Substitution analysis of a nanobody against a dinitrogenase cofactor biosynthesis domain protein

The target is a dinitrogenase iron-molybdenum cofactor biosynthesis domain-containing protein from the FCB group: MKIAIPLVSGKLSSHFGHCDQFGIYEIEENKIVSTKMENPPGHEPGALPKWLKENSVTLVLAGGMGSRAQNLFESFGIHVSIGVPSWTPEEIVKAYLEDKLPIGDNICDH

The starting binder is a nanobody, numbered sequentially along its chain: EVQLVESGGGLVQPGGSLRLSCAASRFTSTNIYMYWVRQAPGKGLEWVSEIDIILGTTKYPDSVKGRFTISRDNAKNTLYLQMNSLRPEDTAVYYCAAGSRGRFRRENLEASPYRGQGTLVTVSS

Modelled complex:
Amino acid sequence: MKIAIPLVSGKLSSHFGHCDQFGIYEIEENKIVSTKMENPPGHEPGALPKWLKENSVTLVLAGGMGSRAQNLFESFGIHVSIGVPSWTPEEIVKAYLEDKLPIGDNICDH
Amino acid sequence: EVQLVESGGGLVQPGGSLRLSCAASRFTSTNIYMYWVRQAPGKGLEWVSEIDIILGTTKYPDSVKGRFTISRDNAKNTLYLQMNSLRPEDTAVYYCAAGSRGRFRRENLEASPYRGQGTLVTVSS
């Protein structure tokens, strides 16, 4: 599976719309087997979920995401987990795979 | 509209077992967490199990831990609750739900409204 994490300054962006990169992590047998950092496309409607789908992303781990954005990911068949802390993406992926990722409140309200 | 259908409830003696099913036809594209919740007569909703459908990890409150098992058949898009060693206090209407927010959040109700009639479990001699 592939997990995408929105980043700002090397850590998970607390606001989904304010990220400068995505960390994309390929997982096999509970291990990270590939990592890459990608610049996201522009902010046109549907561009981001479409781009993530084209990269074979199945899960986004995010700090906050408004309901409109969540619905849009749903239309592209991408799973979303929200309330993820603003850690480094490696820390986040490791904690998620170990079932130790603390989940906070949704900090985006749209 | 929500496409959840719960089934498998019934009358059972204390110490007995039941398996509940939840068929979900529209849930699976974005909902990473699935839950069972219950409502006993005159009480509010109580969370009784959670599964992360990506990792398959499960969580339970102490009131049911060791007696209840949540599972999912990915091929059938069906959620199950195996209930063993049933007690009279387990009597409730049982509902399934889903959401994108992790466990132990009362706000999960707003992210995944239960819509069916639920399935009644009565534990009585």
């Amino acid at each position: 599976m592939k997990i995408a994490i929105p980043l700002v300054s090397g850590k998970l962006s607390s606001h989904f719309g304010h990220c400068d990169q995505f960390g994309i992590y390929e997982i096999e047998e509970n291990k990270i087997v590939s990592t890459k950092m990608e610049n996201p496309p522009g902010h046109e409607p549907g561009a981001l979920p479409k781009w993530l789908k084209e990269n074979s992303v199945t899960l986004v781990l995010a700090g906050g995401m408004g309901s409109r954005a969540q619905n849009l990911f749903e239309s592209f068949g991408i799973h979303v987990s929200i309330g993820v802390p603003s850690w480094t993406p490696e820390e986040i992926v490791k904690a998620y795979l170990e079932d130790k990722l603390p989940i906070g409140d949704n900090i985006c309200d749209h | 509209e929500v496409q959840l259908v719960e089934s498998g409830g019934g009358l059972v003696q204390p110490g007995g077992s039941l398996r509940l099913s939840c068929a979900a036809s529209r849930f699976t594209s974005t909902n990473i967490y699935m839950y069972w919740v219950r409502q006993a007569p005159g009480k509010g909703l109580e969370w009784v199990s959670e599964i992360d459908i990506i990792l398959g990890t499960t969580k339970y409150p102490d009131s049911v831990k060791g007696r209840f098992t949540i599972s999912r058949d990915n091929a059938k898009n069906t959620l199950y609750l195996q209930m063993n060693s049933l007690r009279p206090e387990d009597t409730a209407v049982y509902y399934c739900a889903a959401g994108s927010r992790g466990r132990f959040r009362r706000e999960n109700l707003e992210a995944s409204p239960y819509r069916g009639q639920g399935t009644l479990v009565t534990v009585s001699s």

All structures and binding changes described here are computed predictions, not observations.

Round 1 changes arginine 103 to lysine in the binder's CDR3, and the variant shows better predicted binding than the starting design. Neither residue holds a steady contact with the target, but binder Arg101 gains hydrogen bonds to the backbone of target Asp99 and Leu101, and binder Arg106 settles against target Ile103. Since the positive charge is conserved, the benefit may come indirectly from a rearranged loop. This variant becomes the reference, the best design so far, on which further substitutions are made and judged.

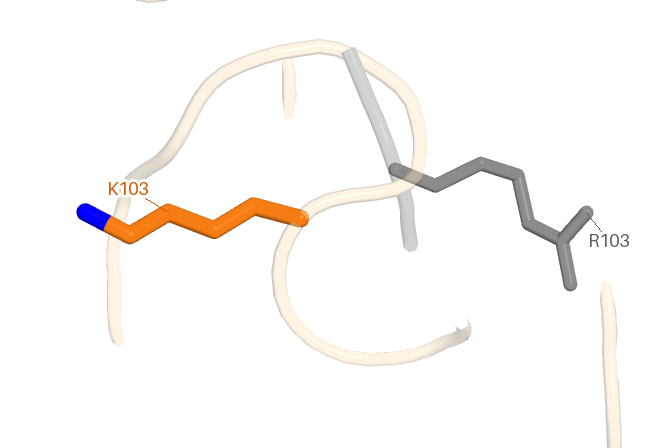
Arginine 103 to lysine, with the old side chain gray and the new one orange; target residues, otherwise blue, are too distant to be drawn. Each close-up shows one of several predicted models, with close polar atoms joined by dashes; a bond that most other predictions lack is treated as absent in the text.

Round 2 combines threonine 30 to valine with tyrosine 33 to valine in CDR1, and the predicted effect on binding is strongly detrimental. In the reference, Thr30 rests against target Gln70, while Tyr33 grazes target Ser81 and Tyr96. The variant cannot be placed reliably on the target. It lacks both hydroxyl groups and the aromatic ring, but this round cannot apportion the loss between the substitutions, and neither is kept.

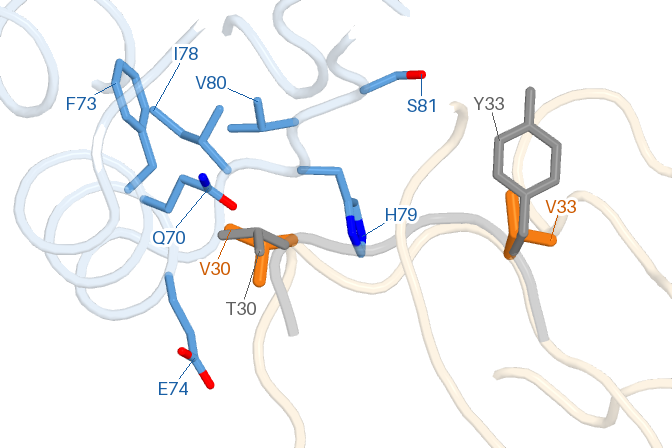
Threonine 30 to valine and tyrosine 33 to valine, laid onto the earlier pose near target Gln70, Glu74, His79 and Ser81.

In round 3, with aspartate 52 to asparagine in CDR2, predicted recognition of the target is poorer than in the reference. Asp52 lies against target Tyr96 and forms a hydrogen bond with it, whereas the variant has no dependable binding geometry. The two side chains are similar in size, which suggests that the carboxylate matters, perhaps as the stronger acceptor for the tyrosine hydroxyl. Asp52 stays.

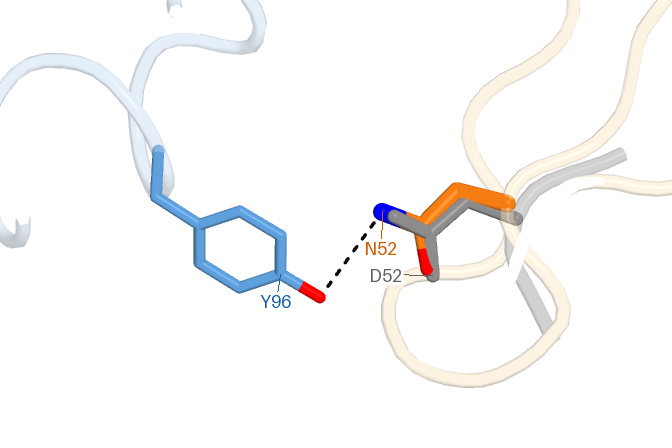
Aspartate 52 to asparagine, beside target Tyr96.

Round 4 pairs threonine 30 to leucine with threonine 57 to leucine, which together seem neutral for modelled binding. Leu30 keeps the contact with target Gln70 and also reaches Glu74, while Leu57 in CDR2 leans on target Asp99 as threonine does. The CDR3 contacts gained in round 1 disappear, possibly offsetting the added packing. The reference is unchanged.

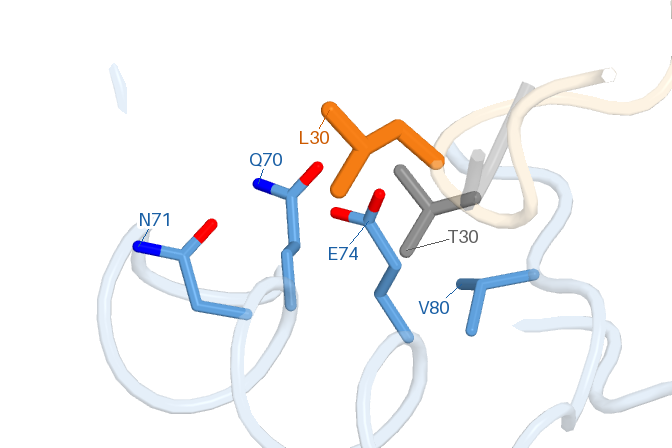
Threonine 30 to leucine, with target Gln70, Asn71, Glu74 and Val80.

In round 5, isoleucine 32 to valine is predicted to leave the binder's hold on the target much looser. Ile32 in CDR1 nestles among the target's strand residues Leu59, His79 and Ser81 and the helical Tyr96. With valine, no convincing complex emerges. Only one methylene group is removed, so this patch probably depends on a close hydrophobic fit, and Ile32 is retained.

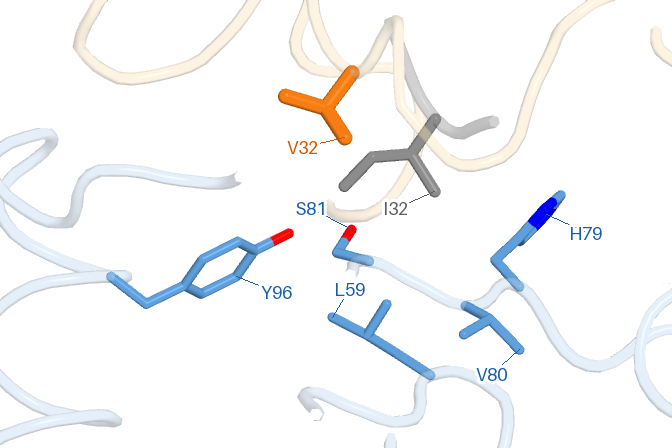
Isoleucine 32 to valine, among target Leu59, His79, Val80, Ser81 and Tyr96.

The tyrosine 33 to isoleucine variant of round 6 shows far poorer predicted binding and is set aside. Tyr33 makes only glancing contact with target Ser81 and Tyr96, yet without it the binder's placement becomes uncertain. Such light contacts do not explain so large an effect. Taken with round 2, the result suggests that a branched aliphatic residue cannot replace the tyrosine, which may support the neighboring binder loops.

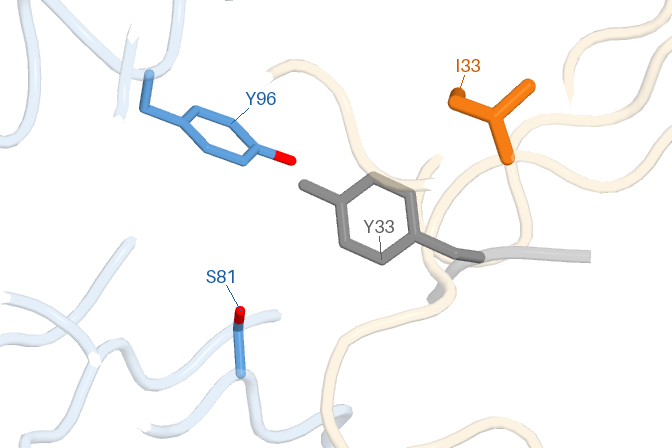
Tyrosine 33 to isoleucine, near target Ser81 and Tyr96.

In round 7, the computed effect of threonine 28 to asparagine on binding is neutral. Thr28 in CDR1 brushes target Glu74, and Asn28 brushes both Glu74 and His79, while binder Arg101 loses its hydrogen bond to the backbone of target Asp99. This peripheral position appears to accept either small polar residue, and the reference keeps threonine.

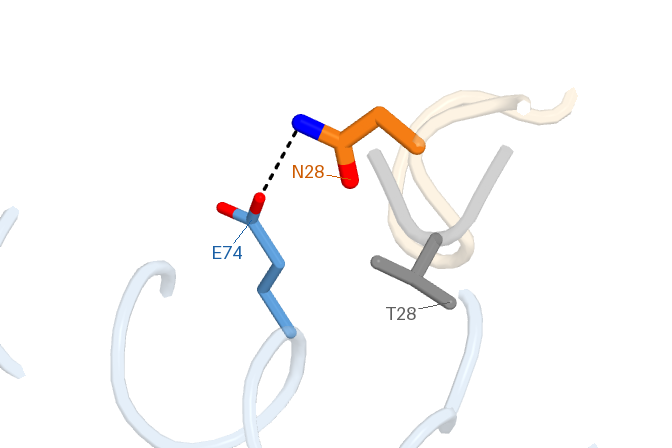
Threonine 28 to asparagine, near target Glu74.

With threonine 57 to isoleucine in round 8, predicted recognition is far poorer than in the reference. Thr57 sits against target Asp99, but the variant adopts no well-defined position and is dropped. Leucine is tolerated here in round 4, albeit alongside another substitution, so loss of the hydroxyl alone is an unlikely cause. Extra bulk on a side chain that branches next to the backbone may be harder to accommodate.

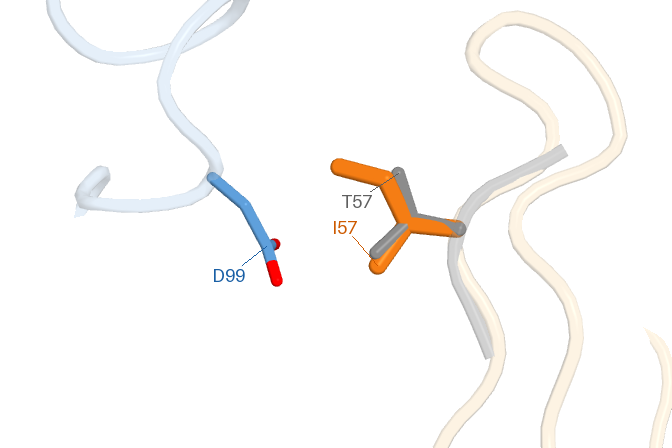
Threonine 57 to isoleucine, laid onto the earlier pose beside target Asp99.

Round 9 changes serine 29 to arginine, which seems to make little difference to predicted binding. Ser29 in CDR1 skims target Glu74 and His79, whereas Arg29 lies along Glu74. Around target Asp99, binder Lys59 gains packing, but Thr57 loses its contact, Arg101 loses a hydrogen bond and Glu50 brings a like charge close. Binder Arg106 also leaves target Ile103. These gains and losses may cancel, and Ser29 remains.

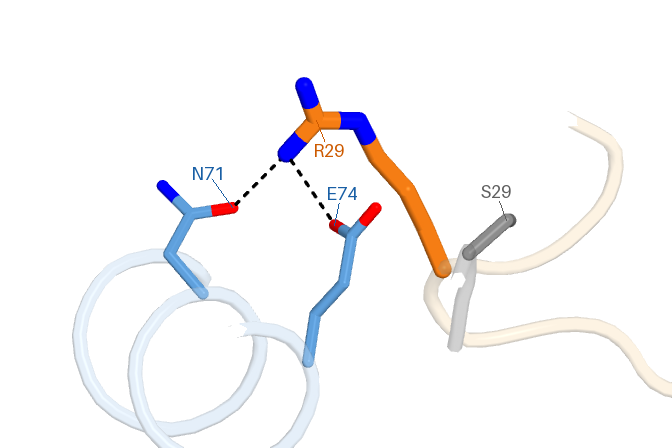
Serine 29 to arginine, with target Asn71 and Glu74.

In round 10, lysine 59 to glycine leaves the modelled hold on the target much looser. Lys59 in CDR2 forms a salt bridge with Asp99 in a target loop, and the variant yields no trustworthy arrangement of the two proteins. Losing the charge pair is a plausible cause, although glycine may also make the binder's backbone too flexible. Lys59 is kept.

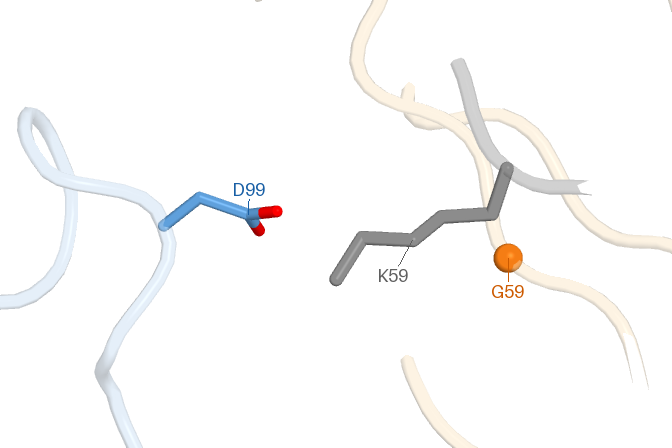
Lysine 59 to glycine, beside target Asp99.

The round 11 variant, threonine 30 to asparagine with arginine 106 to serine, shows essentially unchanged predicted binding. Asn30 meets target Gln70 just as Thr30 does. Ser106 makes no lasting contact, giving up the arginine's packing against target Ile103 and its salt bridge with Asp105. Those interactions appear dispensable unless Asn30 compensates for them. Neither substitution is carried forward.

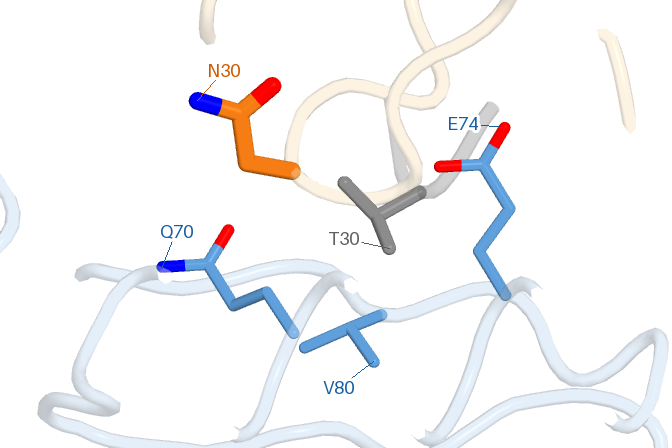
Threonine 30 to asparagine, with target Gln70, Glu74 and Val80.

Round 12 joins arginine 26 to glutamate with isoleucine 53 to valine, and the predicted effect on binding is detrimental. Arg26 in CDR1 lightly touches target Glu74, as Ile53 in CDR2 does target His79, while the variant's position is unresolved. Repulsion between the glutamates and reduced packing near the histidine are both possible causes, which this round cannot separate. The reference stands.

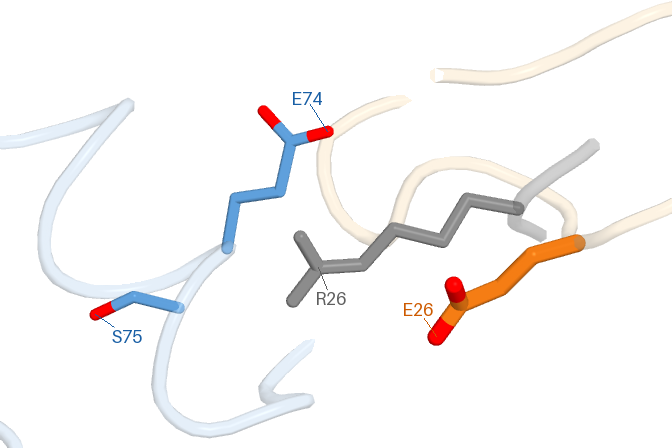
Arginine 26 to glutamate, near target Glu74 and Ser75.

In round 13, with leucine 55 to valine and arginine 101 to lysine, predicted recognition about equals that of the reference. Leu55 in CDR2 contacts target Tyr96 and Leu97, whereas Val55 contacts Met1 and Tyr96. Lys101 rests on target Ile103, replacing the arginine's salt bridge to Asp99 and its bonds to the target backbone. Binder Arg106 loses Ile103, and binder Phe27 gains target Glu74. Conserving hydrophobicity and charge may allow these alternative contacts, but the pair is not adopted.

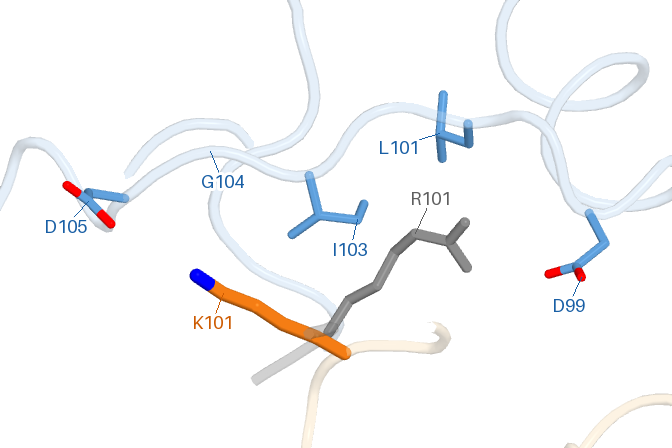
Arginine 101 to lysine, with target Asp99, Leu101, Ile103 and Asp105.

Round 14 changes serine 29 to aspartate, which seems to hurt predicted binding severely. Ser29 lies just within reach of target Glu74 and His79, and the variant finds no credible binding mode. Because the much larger arginine is tolerated here, size is an unlikely cause, and repulsion from Glu74 fits both results better. Serine is retained.

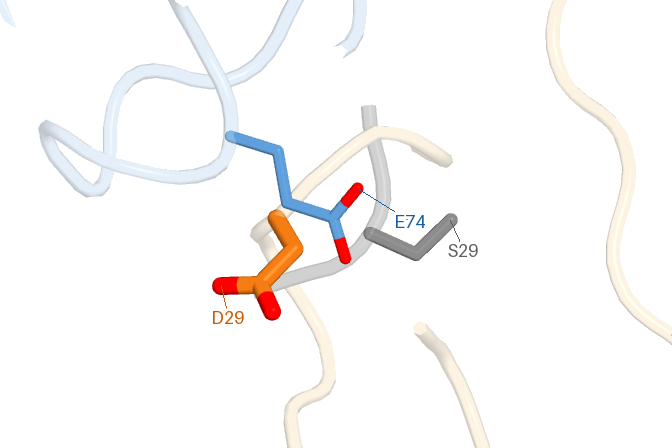
Serine 29 to aspartate, laid onto the earlier pose near target Glu74.

In round 15, arginine 106 to glycine leaves the predicted hold on the target about the same, and the reference stays in place. The packing against target Ile103 and the salt bridge with Asp105 vanish, and glycine supplies no steady replacement. This single substitution supports the reading of round 11 that Arg106 contributes little, perhaps because water competes well for its charge.

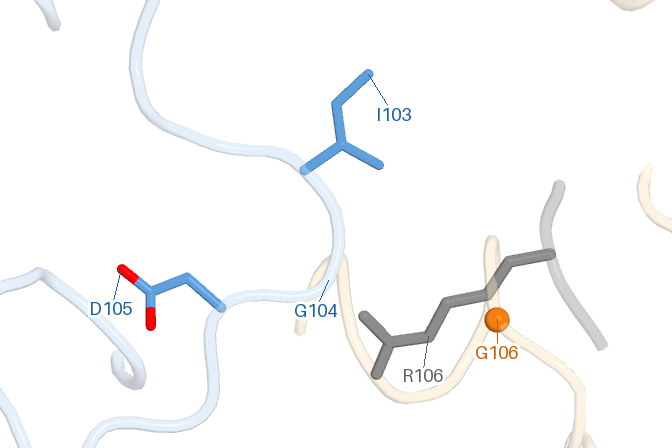
Arginine 106 to glycine, with target Ile103, Gly104 and Asp105.

The arginine 105 to phenylalanine variant of round 16 shows about unchanged predicted binding and is not kept. Arg105 in CDR3 scarcely reaches target Ile103, and Phe105 has no stable target partner. Binder Arg101 also loses its salt bridge to target Asp99 and its hydrogen bonds to the backbone of Asp99 and Leu101. Their loss at no evident cost cautions against crediting those hydrogen bonds for the gain in round 1.

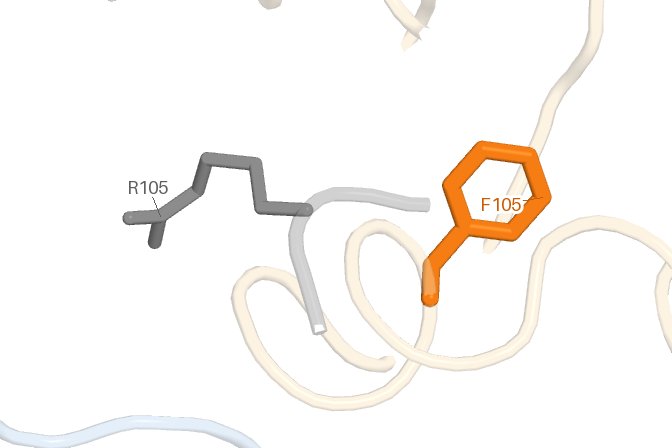
Arginine 105 to phenylalanine, with the old binder laid onto the new pose and no target residue close enough to draw.

In round 17, the predicted effect of asparagine 31 to phenylalanine on binding is favorable. Asn31 in CDR1 only grazes target Val80, whereas Phe31 forms a hydrogen bond through its backbone to target His79. Binder Phe27 gains packing against target Glu74 and Ile78, and binder Ile53 against His79, while binder Thr30, Asp52 and Thr57 lose packing against target Gln70, Tyr96 and Asp99, respectively. The ring may therefore act indirectly, by reseating CDR1 along the target strand. This variant, carrying Phe31 and Lys103, becomes the reference.

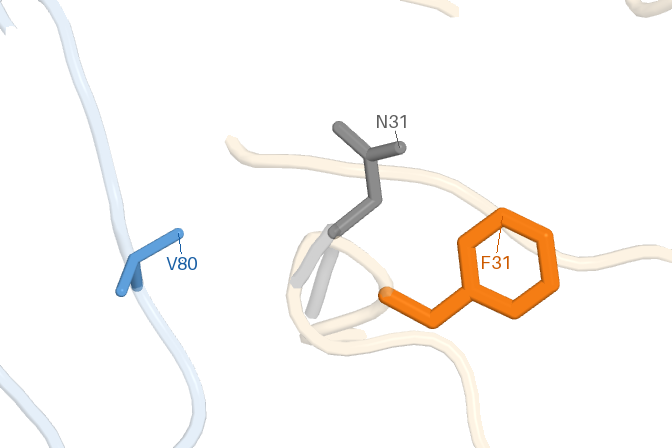
Asparagine 31 to phenylalanine, near target Val80.

In round 18, with threonine 30 to leucine and phenylalanine 104 to tyrosine, predicted recognition is improved over the reference. Thr30 lightly touches target Gln70 and Val80, but Leu30 has no steady target contact, nor does either aromatic residue at binder position 104. Binder Ser29 now presses against target Gly77 and His79, binder Arg101 gains a hydrogen bond to target Gln70, and binder Phe27 withdraws from target Glu74, Gly77 and Ile78. The benefit appears indirect and cannot be assigned to either substitution alone. Both enter the reference.

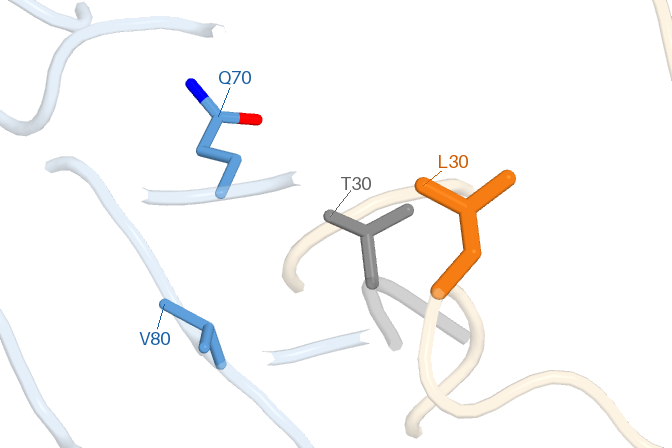
Threonine 30 to leucine, with target Gln70 and Val80.

Round 19 changes arginine 101 to serine, which seems to weaken modelled binding greatly. In the current reference, Arg101 bonds to target Gln70, lies across Val80 and Ile82, and pairs its backbone with that of Ile82. Ser101 keeps only the packing against Ile82. Binder Ser29 gains hydrogen bonds to the backbone of target Ile78 and Val80, and binder Ile32 meets Val80, but target His79 loses its bonds from binder Ser29 and Phe31 and its packing with Ile53. Serine is probably too short to span this surface, so Arg101 stays.

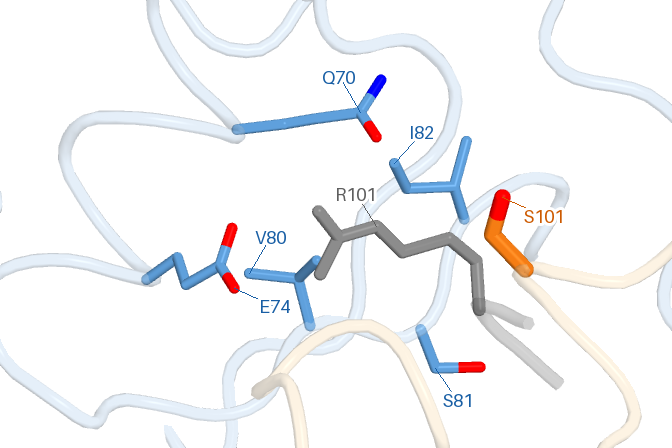
Arginine 101 to serine, with target Gln70, Glu74, Val80, Ser81 and Ile82.

The best design overall is that of round 18, which differs from the start by Leu30, Phe31, Lys103 and Tyr104. Its predicted binding is far better than that of the starting design, although its modelled interface is only moderately certain.

Its sequence is: EVQLVESGGGLVQPGGSLRLSCAASRFTSLFIYMYWVRQAPGKGLEWVSEIDIILGTTKYPDSVKGRFTISRDNAKNTLYLQMNSLRPEDTAVYYCAAGSRGKYRRENLEASPYRGQGTLVTVSS

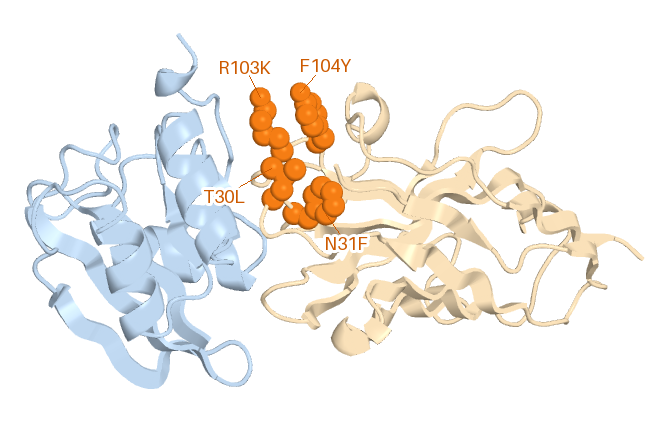
The whole final complex, with the target pale blue, the binder pale orange and the side chains that differ from the start as orange spheres.

The predictions favor a binder that fits closely against the target strand from His79 to Ile82 and the adjoining Met1, Leu59, Tyr96 and Leu97. On the binder, this means isoleucine at 32, tyrosine at 33, aliphatic residues at 53 to 55, aspartate at 52 to bond with target Tyr96, and a long side chain at 101, where arginine reaches target Gln70 and lysine is tolerated in an earlier paired substitution. They also favor Phe31, Lys103 and the combination of Leu30 with Tyr104, which appear to act mainly through loop positioning.

Around this center, the predictions favor positive charge facing the target's acidic residues. In the best design, binder Arg26 pairs with target Glu74 and binder Lys103 with target Asp105, while binder Lys59, Arg105 and Arg106 gather at target Asp99, although the latter two appear replaceable in an earlier reference. The changes they disfavor are negative charge near target Glu74, most clearly at binder position 29, isoleucine at 57, loss of the tyrosine at 33 or the carboxylate at 52, and shortening of Ile32, Lys59 or Arg101 to valine, glycine or serine, respectively.